# An antibody Fv against a heavy metal-associated domain

Target, a heavy metal-associated domain protein from Eubacteriales: MKKIIKIDGMGCQHCVNRITEALSAIDGVEVLEVSLEDKSATVDVEESITDEILMEAIDEEGFEPIECFLA

Starting Fv: VH: QVQLQESGPGLVAPSQSLSITCTVSGFLLAPAQINWVRQPPGKGLEWLGMIRLKDKTGYNSALKSRLSISKDNSKSQVFLKMNSLHTDDTARYYCARAEGHYLLYWGQGTTVTVSS VL: DIVLTQSPASLSASVGETVTITCRASGNVNGDLAWYQQKQGKSPQLLVYYASYLADGVPSRFSGSGSGTQYSLKINSLQPDDFGSYYCQHYYITPFTFGGGTKLEIK

Here is the predicted structure of the unmutated complex.
């Protein structure tokens, strides 16, 4: 299923790369896009992947997960 | 615009506790990472600790037993508490918002003097 | 804890000169290193993050470099506005320690 995570504190392309790597490292998560313009990441996830798992991965990298919702 | 403002007691006696409030605006506090940094007069910067999503904290190893960082998301406030003060705790205390763990937005700081 | 050793502790230089400040880590920080500038009486300001990327609004005469345990900040063509103190900080693993600082004075 496809989810969108809104992210604050993502100010540059290097920040995009760090977030992409962190999300891609989660088994069952495929990163479709991380957008500076939209301040968001779009992922395709297996049903076992909770919003909390996604938001915590972003937080561990030092960025601010605002909300997570179905696309 | 992102703003952080520290407010503290100014003067505190040794052996007492220090409490400093960081009031933030221009961003949501709950998911943010807020760090505390101090600077003794004429000396360098010292990282004290941080608070982030779900009140997760990290502390300076040497000060850990005396430090507590907490927040009230509904008031957009972060709190630093330090117990058992010594004159060496005299410093300017800053709060700062991180992005990617590096400190992009700083408050102007508040000076705390520990003296009898 | 990872300790950051900055060198030199203080430095005098003339306008137009190029200076380099170093930051040595006691363990690998994997490029998770920032540089801050602090002018007298002011809060620190971010100059460089991820070892080599300039923060917004920072002049291109500033550059950061390094990897592993060895990092440096280079300031080309010093301006009067550049004097003050400089600090490195790592954010690889908590505690996110600072270096001891470098005071840059204009001759």
């Amino acid at each position: 299923m496809k989810k969108i995570i809104k992210i604050d504190g993502m100010g540059c392309q290097h920040c995009v790369n760090r977030i992409t790597e962190a999300l891609s490292a989660i088994d069952g998560v495929e990163v479709l896009e991380v957008s500076l313009e939209d301040k968001s990441a779009t992922v395709d996830v297996e049903e076992s992947i909770t919003d909390e798992i996604l938001m915590e991965a972003i937080d561990e990298e030092g960025f601010e997960p605002i909300e997570c919702f179905l696309a | 615009q992102v703003q952080l403002q520290e407010s503290g007691p100014g003067l505190v006696a040794p052996s007492q506790s220090l409490s400093i409030t960081c009031t933030v605006s221009g961003f949501l506090l709950a998911p943010a990472q807020i760090n505390w940094v101090r600077q003794p007069p004429g000396k360098g910067l010292e990282w004290l600790g941080m608070i982030r999503l779900k009140d997760k904290t990290g502390y300076n190893s040497a000060l850990k037993s005396r430090l507590s960082i907490s927040k009230d998301n509904s008031k957009s406030q972060v709190f630093l508490k330090m117990n058992s003060l010594h004159t060496d705790d005299t410093a300017r205390y800053y709060c700062a918002r991180a992005e990617g763990h590096y400190l992009l937005y700083w408050g102007q700081g508040t000076t705390v003097t520990v003296s009898s | 804890d990872i300790v950051l050793t900055q060198s030199p502790a203080s430095l005098s230089a003339s306008v137009g000169e190029t200076v380099t400040i170093t930051c040595r880590a006691s363990g690998n920080v994997n490029g998770d290193l920032a540089w801050y500038q602090q002018k007298q009486g002011k809060s620190p300001q971010l100059l460089v993050y991820y070892a080599s990327y300039l923060a917004d609004g920072v002049p291109s005469r500033f550059s950061g470099s390094g990897s592993g345990t060895q990092y440096s900040l280079k300031i080309n063509s010093l301006q009067p506005d550049d004097f003050g103190s400089y600090y490195c900080q790592h954010y690889y693993i908590t505690p996110f320690t600072f270096g001891g600082g470098t005071k840059l004075e204009i001759k």

Numbering is sequential along each chain and follows no antibody scheme. Antibody residues are marked heavy or light; unmarked residues belong to the target.

The site was largely acidic. The heavy chain faced helical residues E52, D59, E60 and E61, strand residues D8, E64, P65 and I66, and loop glycines G9 and G62. The light chain met C12, H14 and R18. All structures and outcomes here were computed, not measured.

Each round mutated the working design, meaning the best so far, initially the starting Fv.

## Round 1: heavy F27->L, K54->E and A98->F

These three mutations left predicted affinity about the same. Reversing the charge of heavy K54, in CDR-H2, removed its salt bridge to E52, while neither of the other positions held a firm contact before or after. Heavy A32 and heavy H101 lost contacts, but heavy Q33 gained hydrogen bonds to D59, perhaps compensating. None was kept.

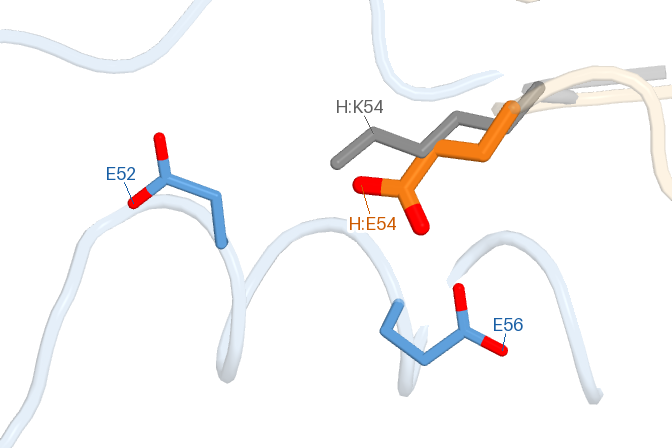
Heavy K54->E near E52 and E56, with the old side chain gray, the new one orange and target residues blue. Here and below, any dashes link polar atoms that lie close in one sampled model; the discussion ignores those that don't recur across predictions.

## Round 2: heavy H101->L, heavy Y102->F and light Y50->H

This combination ranked far lower and was dropped. In CDR-H3, heavy H101 had hydrogen-bonded to the E60 backbone and heavy Y102 had grazed C15; light Y50 had rested against H14 and R18. Leucine cannot supply that hydrogen bond, but the variant could not be placed reliably, leaving the cause uncertain.

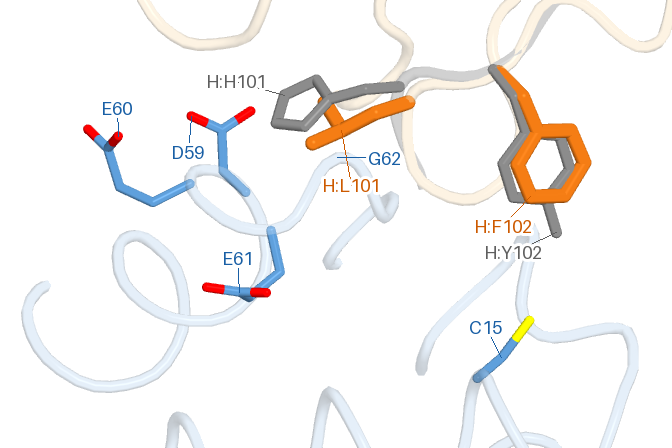
Heavy H101->L and Y102->F, overlaid on the earlier pose near C15, E60, E61 and G62.

## Round 3: heavy L53->A and R97->I

With this pair, the Fv was predicted to bind much more weakly. Heavy L53 had touched D59, and heavy R97 had formed salt bridges with D8 and E64. Losing a positive charge between acids was a plausible cause, although the mutations were not separated and no dependable pose emerged. Both were discarded.

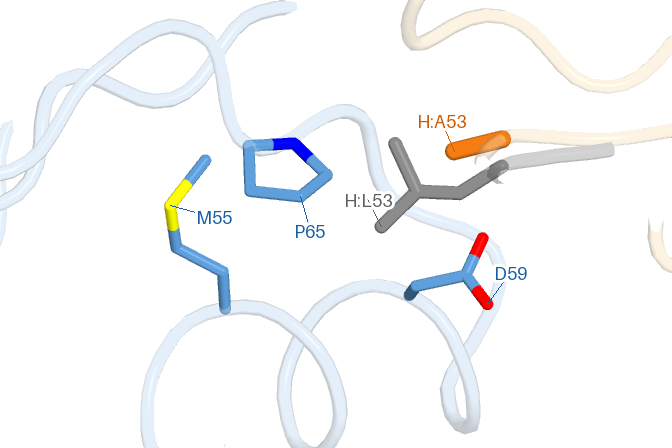
Heavy L53->A, overlaid on the earlier pose near M55, D59 and P65.

## Round 4: heavy A32->S, Q33->E and L53->F

The predicted effect was roughly neutral, and the working design stood. Heavy F53 reached beyond D59 to M55, E56 and P65, while the two CDR-H1 replacements kept their predecessors' contacts around E64. Either the broader packing added little or the accompanying mutations offset it.

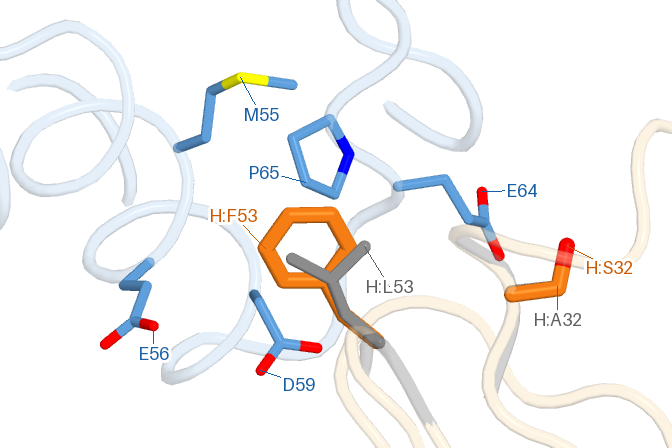
Heavy L53->F and A32->S with M55, E56, D59, E64 and P65.

## Round 5: heavy K54->G

Glycine here made little difference to the ranking and was not adopted. The salt bridge to E52 disappeared, and heavy K56 switched from E60 to E56. Together with round 1, this suggested that the E52 bridge was dispensable.

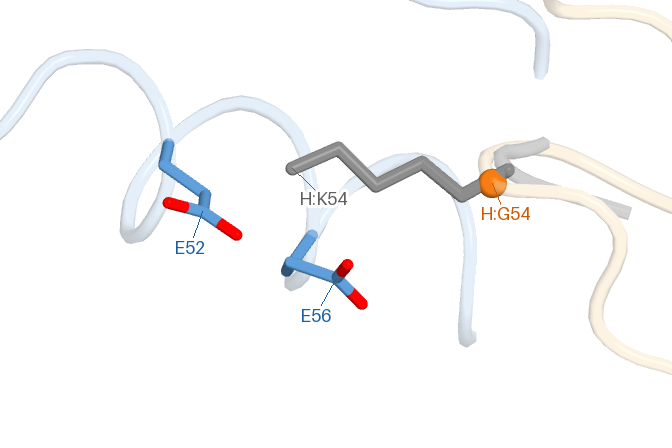
Heavy K54->G beside E52 and E56.

## Round 6: heavy K56->M and G100->L

Predicted affinity decreased sharply, and the pair was rejected. Heavy K56 had paired with D59 and E60, and heavy G100 had shared a backbone hydrogen bond with G62. Methionine removed a complementary charge, and leucine may have crowded the close backbone approach, but the modelled placement was too uncertain to distinguish these effects.

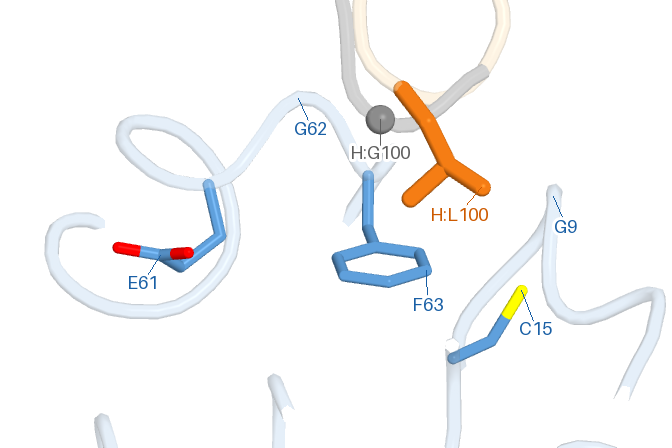
Heavy G100->L among G9, C15, E61, G62 and F63.

## Round 7: light D32->Y

This mutation weakened the modelled interaction and was set aside. Light D32, in CDR-L1, had formed a salt bridge with R18, which neutral tyrosine cannot reproduce. That loss was a likely explanation, though the new pose was doubtful.

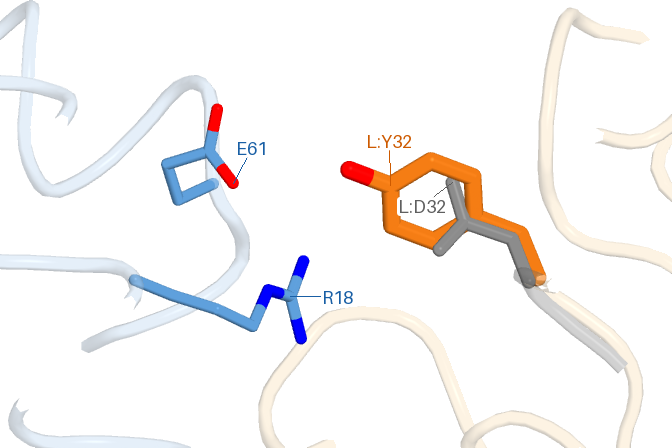
Light D32->Y near R18 and E61.

## Round 8: heavy R52->A and L53->V

The predicted effect was strongly negative, so neither was retained. Both original CDR-H2 residues had lain against D59, with heavy R52 also forming salt bridges to D59 and E60. The smaller replacements presumably sacrificed charge pairing and packing, but no trustworthy pose was available to show it.

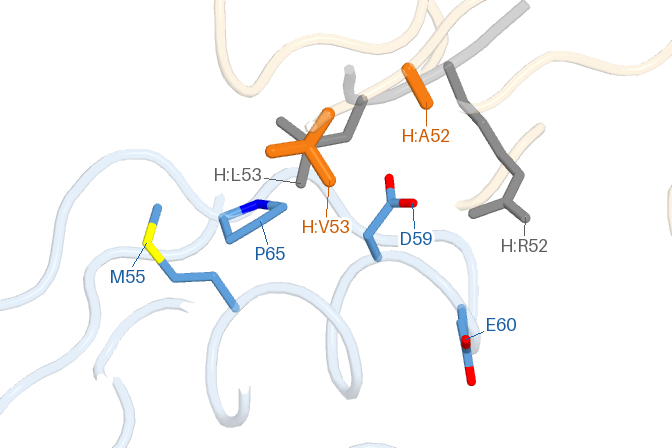
Heavy R52->A and L53->V with M55, D59, E60 and P65.

## Round 9: heavy L53->Y and L104->A

This variant was predicted to bind much more tightly and became the working design. Where leucine had met only D59, heavy Y53 spread across E52, M55, E56, D59 and P65 and hydrogen-bonded to E52. Heavy K56 added a salt bridge to E56.

A ring with a polar tip seemed well suited to this mixture of nonpolar and acidic side chains. Heavy position 104 had no persistent target contact in either form, but an indirect contribution could not be excluded.

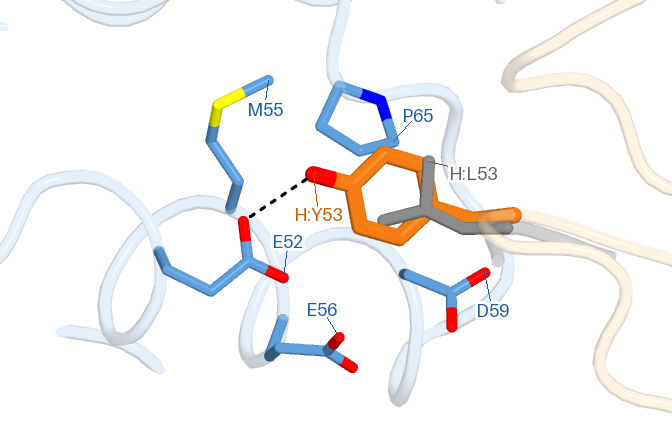
Heavy L53->Y with E52, M55, E56, D59 and P65.

## Round 10: heavy E99->H

Predicted affinity increased, and histidine was carried forward. Both residues at this CDR-H3 position lay against G9; the only added contact was between light Y53 and C12. Removing a negative charge near the acidic surface may have relieved repulsion.

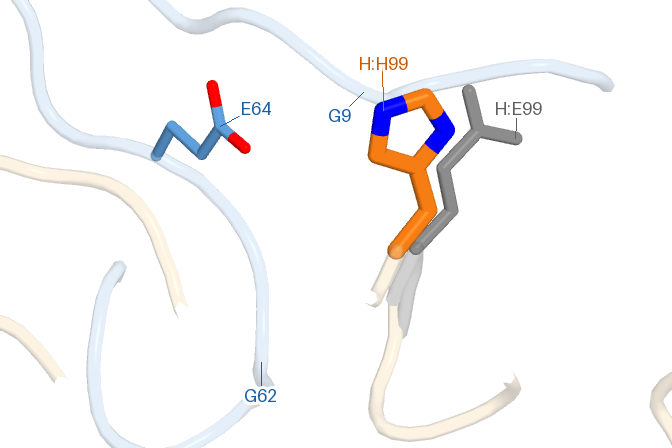
Heavy E99->H near G9, G62 and E64.

## Round 11: light D32->Y

On the updated working design, this mutation ranked lower and was dropped. The salt bridge to R18 gave way to a glancing contact, and light Y53 lost its contact with C12, supporting the charge-pairing explanation from round 7.

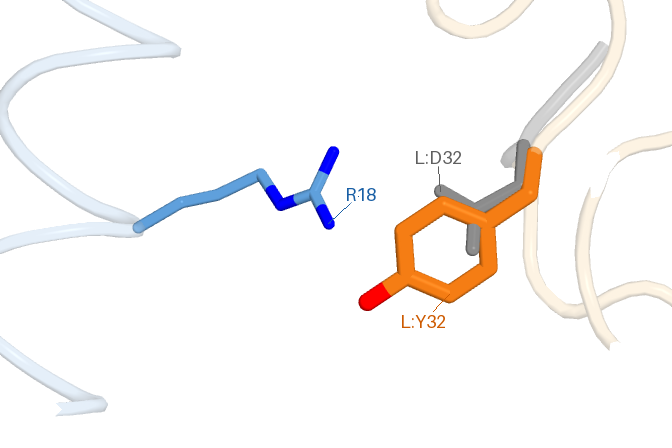
Light D32->Y beside R18.

## Round 12: heavy Y53->W, D55->S and A98->S

The modelled interaction got stronger, and all three entered the working design. Heavy W53 covered the same residues as tyrosine, without the E52 hydrogen bond. Heavy position 55 still made no lasting contact, and heavy position 98 still only brushed G62 and E64.

Elsewhere, heavy Q33 gained hydrogen bonds to the side chain and backbone of D59, and heavy P31 reached I66, while heavy A32 left E64 and heavy K56 released E60. The larger ring, the removal of an acid or these adjustments could each have helped.

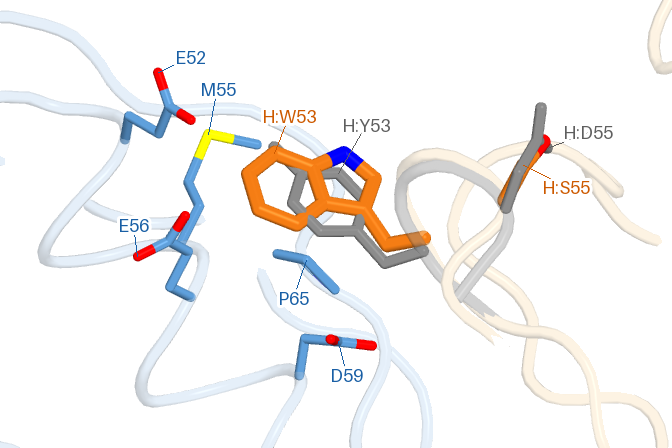
Heavy Y53->W and D55->S with E52, M55, E56, D59 and P65.

## Round 13: heavy H99->E

Restoring glutamate decreased predicted affinity greatly, so histidine stayed. Contact with G9 persisted, while light Y53 lost C12, mirroring round 10. So small a contact change hardly explained the size of the effect; electrostatic repulsion remained a reasonable inference.

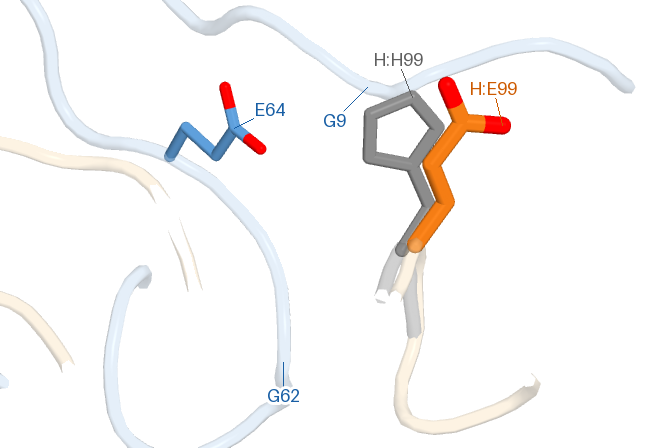
Heavy H99->E near G9, G62 and E64.

## Round 14: heavy K54->L and H99->E

Together these ranked far lower and were rejected. Heavy L54 lacked the E52 salt bridge, heavy E99 still met G9, and light Y53 again lost C12. Given round 13, glutamate alone could have accounted for the decline.

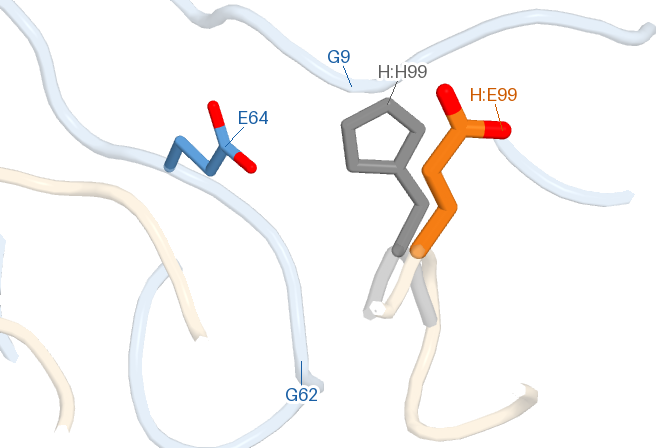
Heavy H99->E in the double mutant, with G9, G62 and E64.

## Round 15: light D32->Y

In this background, the tyrosine variant was predicted to bind more weakly and was not kept. Its ring lay against R18, the heavy G100 backbone hydrogen-bonded to R18, and heavy K56 regained E60. These additions apparently did not repay the lost salt bridge.

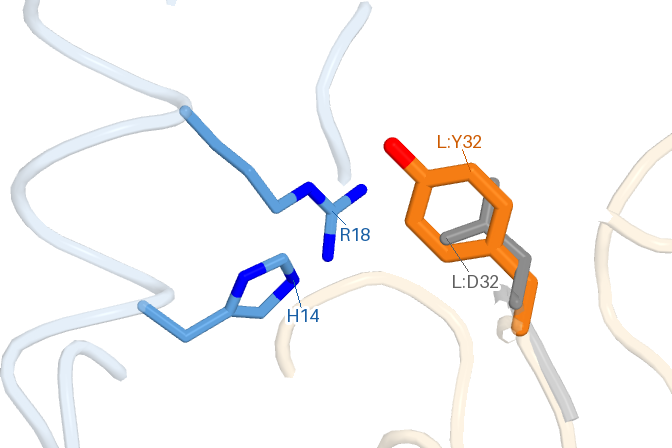
Light D32->Y with H14 and R18.

## Round 16: heavy Q33->R, W53->F and H99->S

These mutations made the modelled interaction much weaker and were discarded. Heavy R33 replaced a side-chain hydrogen bond to D59 with a salt bridge, heavy F53 no longer reached E52, and heavy S99 stayed against G9. Heavy H101 also lost its bond to the E60 backbone. No single cause was isolated, but an extra charge pair did not ensure improvement.

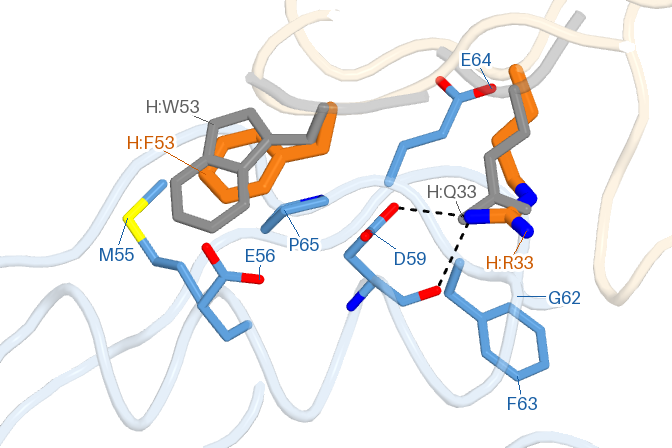
Heavy W53->F and Q33->R with M55, E56, D59, G62 and P65.

## Round 17: heavy S98->T, heavy G100->K and light Y53->M

This set had a large negative predicted effect, leaving the working design unchanged. Heavy K100 traded the G62 backbone bond for packing against G9, M10 and G11, and heavy T98 only skimmed E64. Light M53 lost tyrosine's contacts with C12 and H14. Heavy Q33 disengaged, although heavy H99 and heavy H101 gained hydrogen bonds. As in round 6, bulk at heavy position 100 may have disturbed the fit.

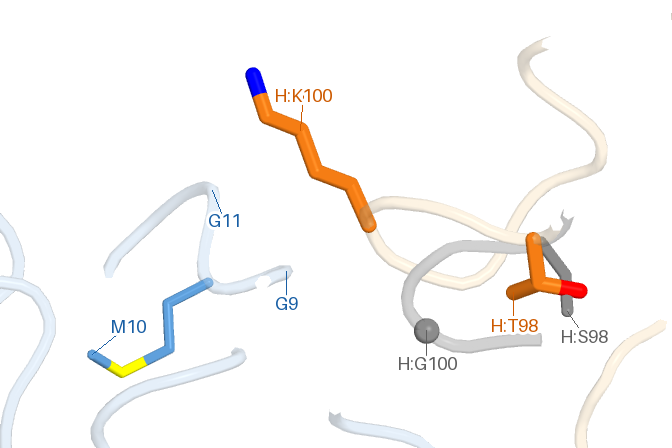
Heavy G100->K and S98->T near G9, M10 and G11, with the old binder overlaid on the new pose.

## The final design

The best design came from round 12 and ranked far above the start, with a confidently predicted interface. It carried heavy L53->W, D55->S, A98->S, E99->H and L104->A.

Final Fv: VH: QVQLQESGPGLVAPSQSLSITCTVSGFLLAPAQINWVRQPPGKGLEWLGMIRWKSKTGYNSALKSRLSISKDNSKSQVFLKMNSLHTDDTARYYCARSHGHYLAYWGQGTTVTVSS VL: DIVLTQSPASLSASVGETVTITCRASGNVNGDLAWYQQKQGKSPQLLVYYASYLADGVPSRFSGSGSGTQYSLKINSLQPDDFGSYYCQHYYITPFTFGGGTKLEIK

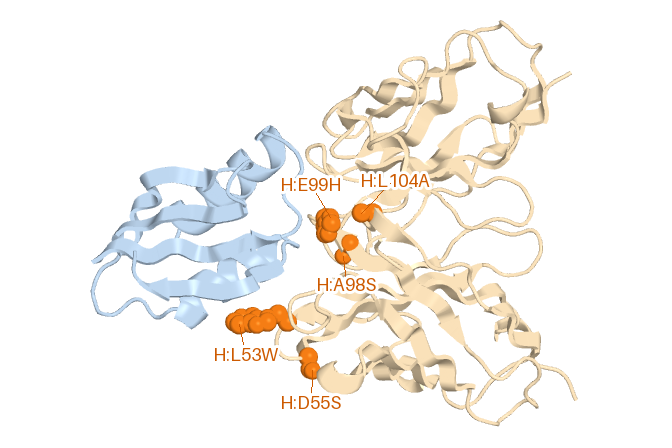
The final complex, with the target pale blue, the binder pale orange and side chains differing from the start as orange spheres.

## What this target wants

The predictions favored positive residues facing the acids: heavy R52 and heavy K56 around D59, and heavy R97 at D8 and E64. They also favored a large aromatic, tryptophan or tyrosine, at heavy position 53 over M55 and P65. Glycine at heavy 100 and polar side chains at heavy 33 and 101 supplied hydrogen bonds, while light Y49, Y50 and Y53 covered the C12 and H14 patch. These preferences rested on contacts and combined mutations.

Single mutations gave firmer evidence: the predictions preferred histidine to glutamate at heavy 99 and aspartate to tyrosine at light 32, opposite R18, while heavy K54 was dispensable. On this evidence, a designer should avoid an acid at heavy 99 and loss of the R18 salt bridge, and be wary of bulk at heavy 100 or removal of the interface arginines.